Student: How does a small protein hold on to a surface where greasy side chains lie among charged and polar ones that prefer water? Our target is an ArsR family transcriptional regulator from Eubacteriales, and our design is a 71-residue minibinder.

The target sequence is: MLPALFKALSDETRREILCLLQNGAMNAGSISEELKIAPNKLTYHLNLLKEADLILEYKVKNYVYYEQNITLLDEAIIWLENLKQKR

The starting binder is: MSPEQIADYRQTAADLLRSARKYRRKARALAASKYAQTFVGRRLYRAYMAFYERFRGYAEDVLRDVEEALS

A model of the two together, with the target as the first chain:
Amino acid sequence: MLPALFKALSDETRREILCLLQNGAMNAGSISEELKIAPNKLTYHLNLLKEADLILEYKVKNYVYYEQNITLLDEAIIWLENLKQKR
Amino acid sequence: MSPEQIADYRQTAADLLRSARKYRRKARALAASKYAQTFVGRRLYRAYMAFYERFRGYAEDVLRDVEEALS
Repeated sequence: MLPALFKALSDETRREILCLLQNGAMNAGSISEELKIAPNKLTYHLNLLKEADLILEYKVKNYVYYEQNITLLDEAIIWLENLKQKR
Repeated sequence: MSPEQIADYRQTAADLLRSARKYRRKARALAASKYAQTFVGRRLYRAYMAFYERFRGYAEDVLRDVEEALS
């Protein structure tokens, strides 16, 4: 989990995708247009973010949406806080 | 509704319920931890429970459509 998280966050494009999704759920086409990313390159990045559990993918009727997974970010914050504490 | 659609809907609902149960388990574990009373811990608990309720709701909606189609 943590290695996938750090790998996913290390790339600027993936951080941009996460920042864009702060505004709400979006389909892939809208993300591609907003960030000017080619669709095949976007798919690669979305898959890495999904594998790290940093975004959620779900269907509503015939449309697929992507949303930031805010629970994983707070899990990481708690982990970092625990790292600073003495046992 | 075709038998293939019914099977697909049931699988979709099962996957959604599996996700919902994952978040409920995470919420329960957090509530039992030393982080339960922290600001971030309370925010995380609320987020886990919101995801649990949302995914459970999606699954219930899908299964309701199947039941209506079979009635």

Tutor: It has to cover nonpolar patches while finding partners for any polar groups it buries. At the start, binder V40, L44, A47, Y48 and F51 in helix 2 lie against the target, while binder K26, R43 and R54 form salt bridges with target E75, D74 and E67, respectively. All structures and effects on binding here are computed, not measured.

Student: If we mutate binder T to R at position 38, do we lose predicted affinity?

Tutor: Yes, predicted affinity falls. Binder T38 sits in a loop with no steady target contact. Arginine adds length and positive charge, but the variant cannot be placed reliably on the target, so contacts don't explain the loss. The starting binder remains our working design.

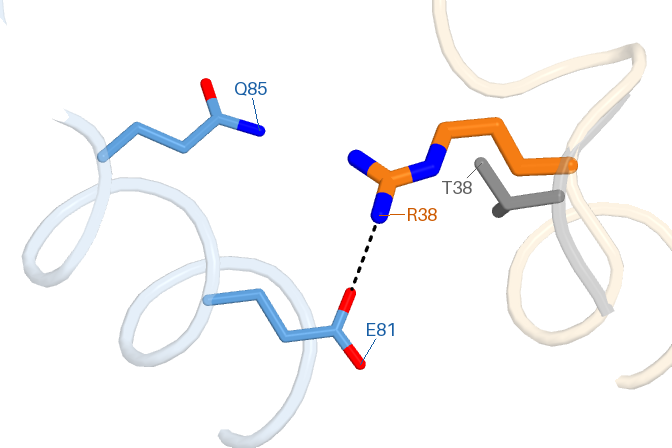
T to R at position 38, with the old side chain gray, the new one orange, and target E81 and Q85 blue. These views use one predicted model apiece and draw its polar contacts as dashes; the text counts only contacts that most of the models share.

Student: Is the interaction likely to be reinforced by K to R at position 22?

Tutor: No, it is likely undermined. Binder K22, in helix 1, has no lasting partner on the target either. Arginine preserves the charge, yet the binding arrangement becomes uncertain, for no evident reason. We keep lysine.

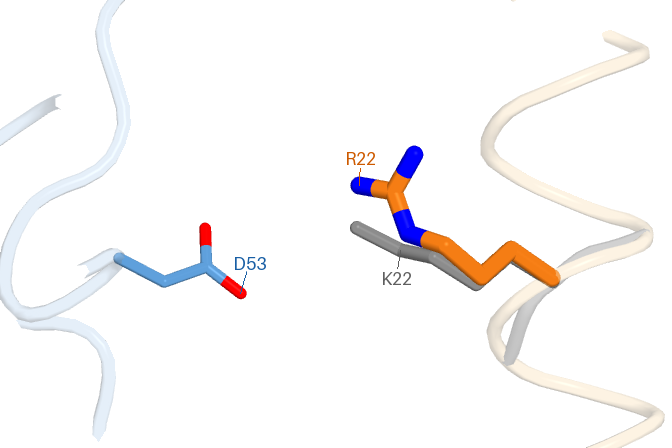
K to R at position 22, laid onto the earlier design's pose, with target D53.

Student: Could F to W at position 51 cost the binder some of its modelled grip?

Tutor: Yes, the modelled grip loosens. Binder F51 rests against target L56 and T71. Tryptophan's larger double ring may not fit there, though without a dependable structure that is only an inference. F51 stays.

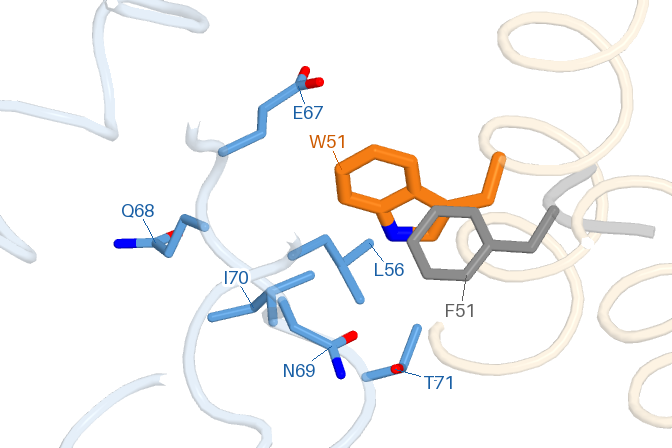
F to W at position 51, with target L56, N69, I70 and T71.

Student: With L to Y at position 44, is the variant predicted to bind more tightly than the working design?

Tutor: No, less tightly, so we keep leucine. Binder L44 nestles against T71, D74 and E75 on a target helix, where even polar residues offer carbon atoms to pack against. The variant's placement is unclear; perhaps a long, rigid ring suits that space poorly.

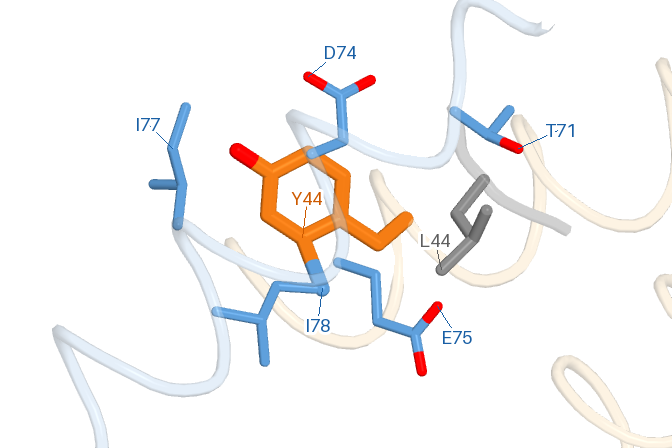
L to Y at position 44, with target T71, D74, E75 and I78.

Student: If we make K to D at position 26 and A to N at position 47, do we lose computed affinity?

Tutor: Yes, computed affinity drops, and neither is kept. Binder K26 reaches from helix 1 to target E75, which aspartate could repel. Binder A47 touches target I70, a greasy neighbour for a polar amide. No trustworthy complex emerges, and either mutation could be responsible.

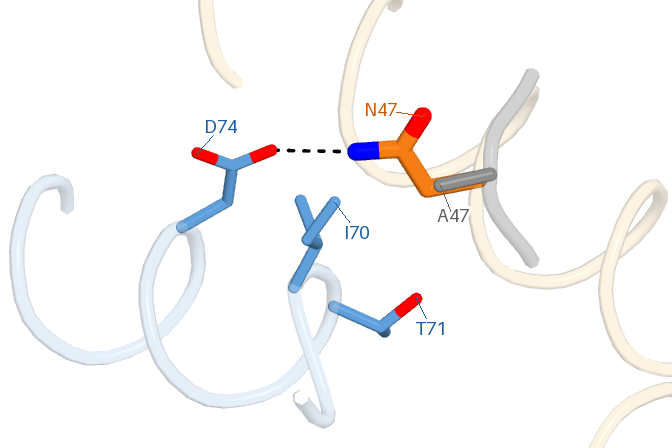
A to N at position 47, with target I70, T71 and D74.

Student: Are R to N at position 43 and F to L at position 51 likely to reinforce the interaction?

Tutor: No, they likely weaken it, so both are dropped. Neutral asparagine cannot reproduce binder R43's salt bridge to target D74, and leucine offers less surface to target L56 and T71. The new contacts are uncertain, and this round cannot separate the two effects.

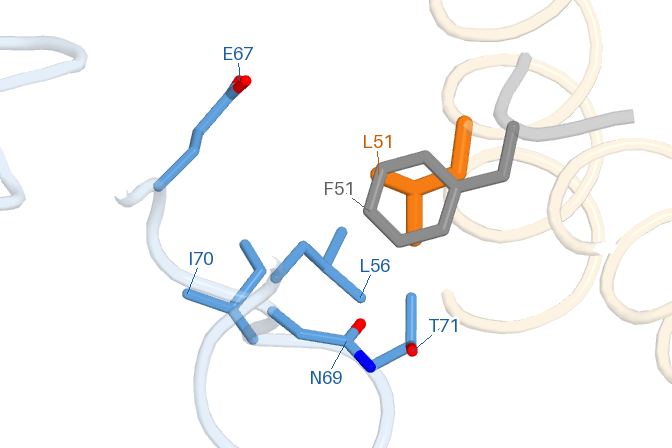
F to L at position 51, with target L56, I70 and T71.

Student: Could A to K at position 47, with R to K at position 54, cost some predicted grip?

Tutor: Yes, the predicted grip slackens. One mutation puts a long, charged chain where alanine meets target I70; the other retains the charge that pairs with target E67. The first is chemically more drastic, but the complex is too uncertain to assign blame. Neither carries forward.

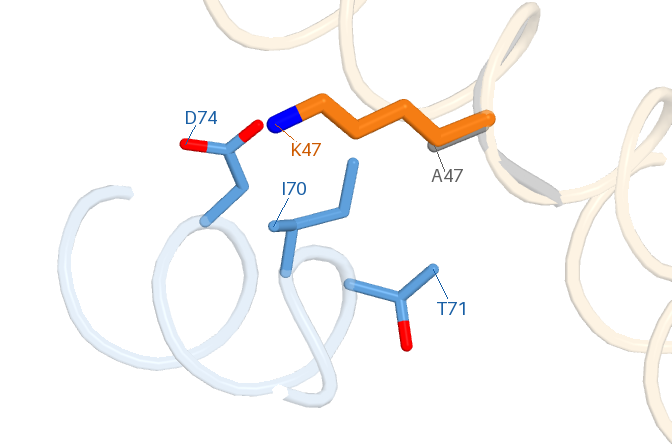
A to K at position 47, laid onto the earlier design's pose, with target I70, T71 and D74.

Student: Should we expect tighter binding from L to S at position 44?

Tutor: No, weaker binding is expected, and leucine stays. Small, polar serine probably leaves the space beside target T71, D74 and E75 unfilled, although the prediction settles on no clear arrangement.

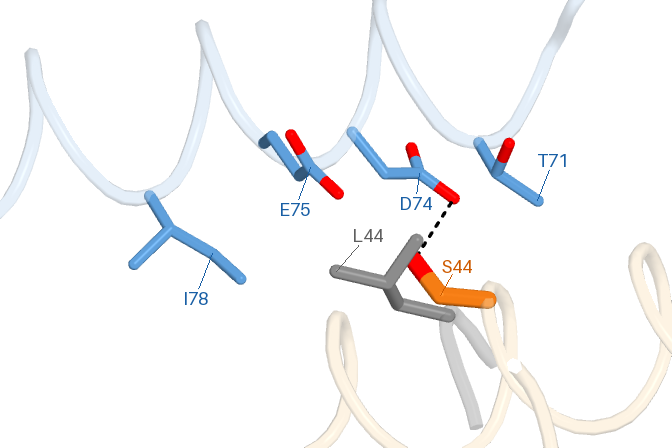
L to S at position 44, with target T71, D74, E75 and I78.

Student: If we make Y to N at position 23, does predicted affinity suffer?

Tutor: Yes, it is predicted to fall. Binder Y23, in helix 1, only grazes target L56, N69 and T71, and the variant has no reliable placement. Such light contacts explain little; the ring might instead support the binder's own fold. We retain it.

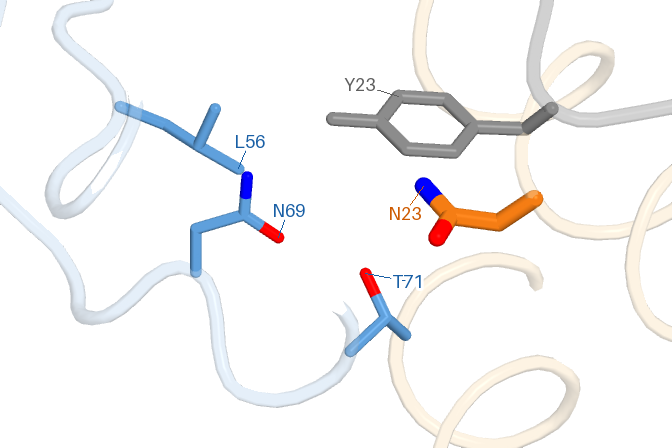
Y to N at position 23, with target L56, N69 and T71.

Student: Is the interaction likely to be strengthened by G to L at position 41 plus F to Y at position 51?

Tutor: No, it is likely undermined, and the working design is unchanged. Binder G41, in helix 2, just brushes target I78, so leucine might crowd it. Tyrosine brings a hydroxyl toward the patch around target L56 and T71, where it might lack a partner. With the geometry unresolved, neither explanation is established.

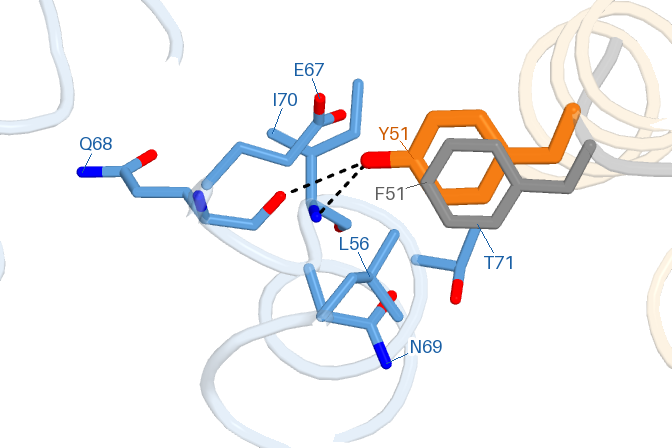
F to Y at position 51, with target L56, N69, I70 and T71.

Student: Could Y to W at position 9 loosen the modelled grip?

Tutor: No, the modelled grip tightens. Binder Y9, in helix 1, makes no steady contact, whereas W9 lies against target K61 and hydrogen-bonds to target N62. Tryptophan plausibly suits this loop because its broad ring can cover lysine's carbon chain while its NH can donate a hydrogen bond. W9 joins the working design.

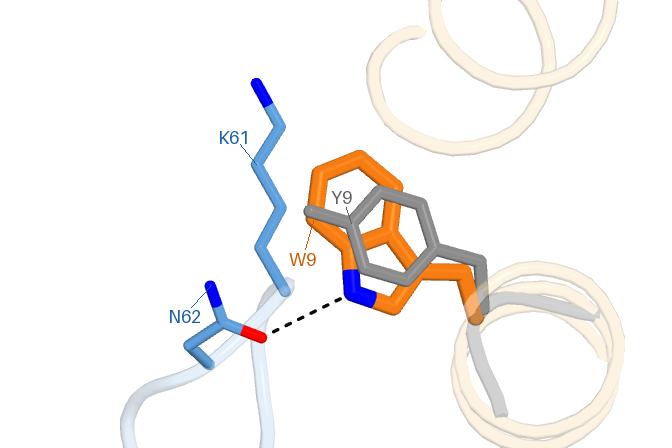
Y to W at position 9, with the old binder laid onto the new pose beside target K61 and N62.

Student: Is a variant with L to N at position 44 predicted to bind more tightly than this working design?

Tutor: No, far less tightly. Nothing dependable replaces leucine's packing against target T71, D74 and E75, since the variant's position is in doubt. Tyrosine, serine and asparagine all add polarity and change shape, suggesting that this spot favors a nonpolar side chain of leucine's size. L44 stays.

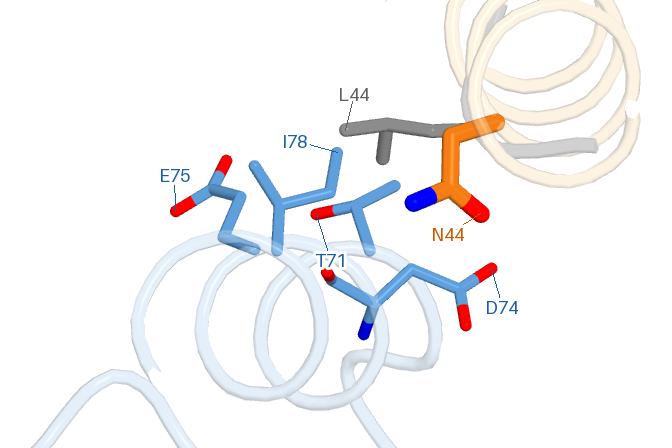
L to N at position 44, laid onto the earlier design's pose, with target T71, D74 and E75.

Student: If we make Y to L at position 58 of the binder, do we lose predicted affinity?

Tutor: No, predicted affinity is about the same. Binder Y58, in helix 2, packs against the target's own Y58 and V60. Leucine hardly reaches them, but binder T12 gains contact with target V60, which may compensate. The working design keeps tyrosine.

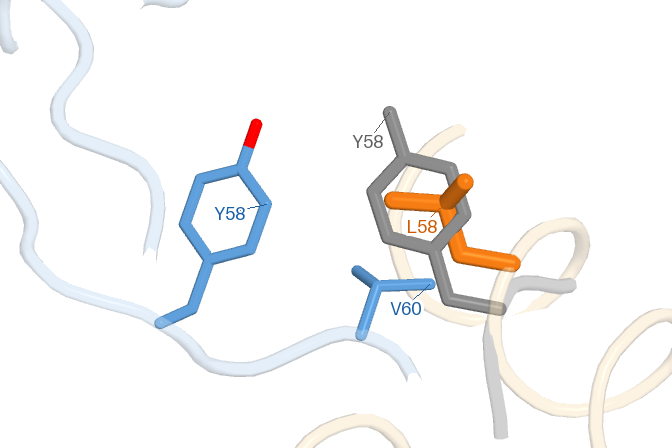
Y to L at binder position 58, with target Y58 and V60.

Student: Is the interaction likely to be reinforced by R to K at position 54 alone?

Tutor: Yes, it is likely reinforced, and K54 carries forward. Both side chains form a salt bridge from helix 2 to target E67, so that contact doesn't explain the gain. The result casts suspicion on lysine at binder position 47 in the earlier pair, though that round also lacked W9.

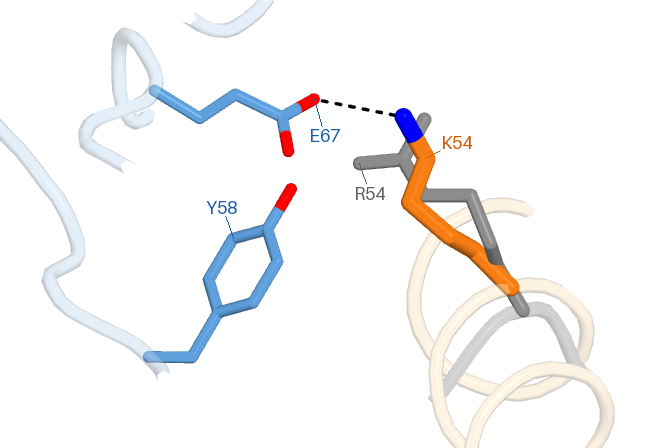
R to K at position 54, with target Y58 and E67.

Student: Could F to L at position 51, on its own, cost some computed grip?

Tutor: Yes, the computed grip loosens greatly. In the working design, binder F51 spans target L56, N69 and T71; leucine retains only L56. Since tryptophan also fares worse, phenylalanine's particular size and flat shape seem to matter, and we keep it.

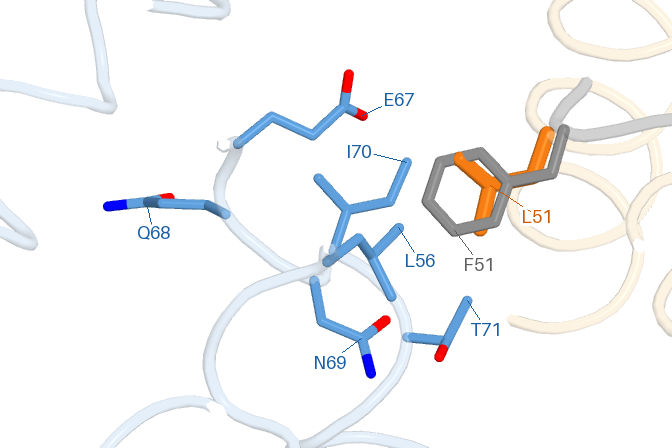
F to L at position 51, with target L56, N69, I70 and T71.

Student: With R to K at position 43, is binding expected to be tighter?

Tutor: No, it is expected to be much weaker, so R43 stays. Lysine still forms the salt bridge with target D74 and also packs against it, leaving the loss unexplained by contacts. Arginine's broad charged group may offer better hydrogen-bond geometry here.

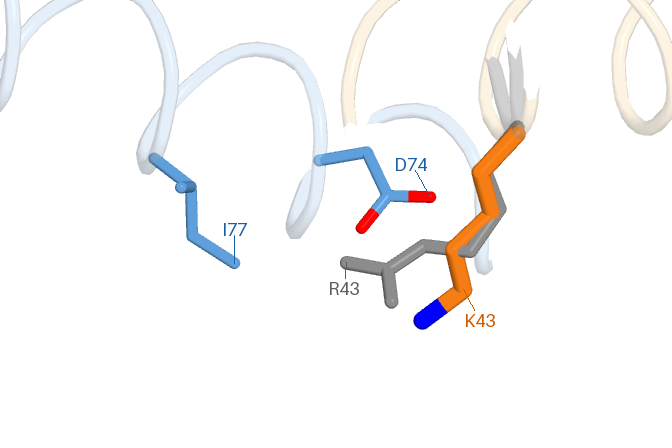
R to K at position 43, with target D74 and I77.

Student: If we make T to N at position 12 and V to H at position 40, do we lose predicted affinity?

Tutor: No, we gain predicted affinity, and both are kept. In helix 1, binder N12 preserves threonine's packing against target K59 and adds hydrogen bonds to the backbone of target K59 and K61. In helix 2, binder V40 leans on target D74, I77 and I78; H40 still covers the isoleucines and hydrogen-bonds to D74.

Elsewhere, binder L16 loses contact with target Y58, and binder K26 loses its salt bridge to target E75. The new hydrogen bonds may outweigh those losses, but neither mutation can take sole credit.

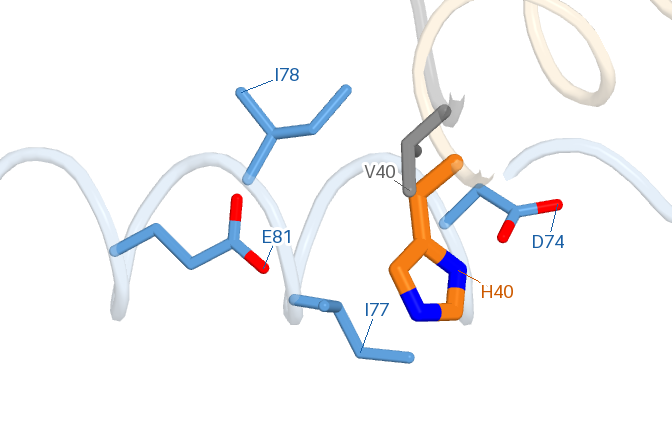
V to H at position 40, with target D74, I77, I78 and E81.

Student: Which design comes out best overall?

Tutor: The one carrying W9, N12, H40 and K54. It is predicted to bind far better than the starting binder, and its interface is modelled with confidence.

Its sequence is: MSPEQIADWRQNAADLLRSARKYRRKARALAASKYAQTFHGRRLYRAYMAFYEKFRGYAEDVLRDVEEALS

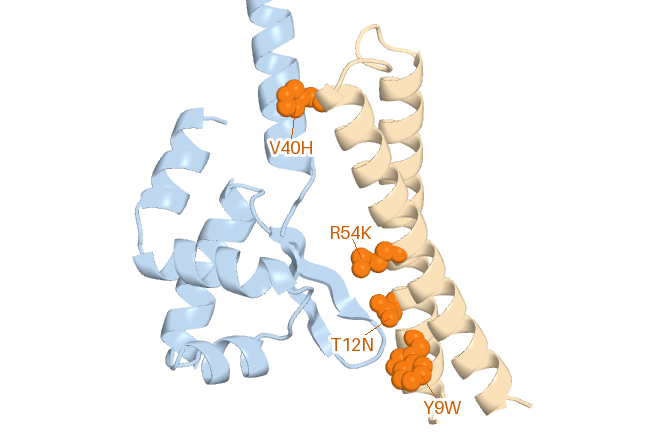
The whole final complex, with the target pale blue, the binder pale orange, and side chains that differ from the start as orange spheres.

Student: So what does this target want from a binder?

Tutor: The predictions favor a closely fitted nonpolar centre on helix 2: binder L44 against target T71, D74 and E75, binder F51 against target L56, I70 and T71, and probably a small residue like binder A47 beside target I70. Around it, they favor positive partners for the target's acids, with binder R43 at D74 and binder K54 at E67.

They also favor side chains that combine packing with hydrogen bonding: binder W9 at target K61 and N62, and, taken as a pair, binder N12 along the target backbone and binder H40 beside target D74.

The predictions argue against polar replacements at binder position 44, a larger ring or a smaller side chain at 51, and assuming that residues with little target contact are free to change. They also warn against treating arginine and lysine as interchangeable, since the same swap improves predicted binding at position 54 and sharply weakens it at 43.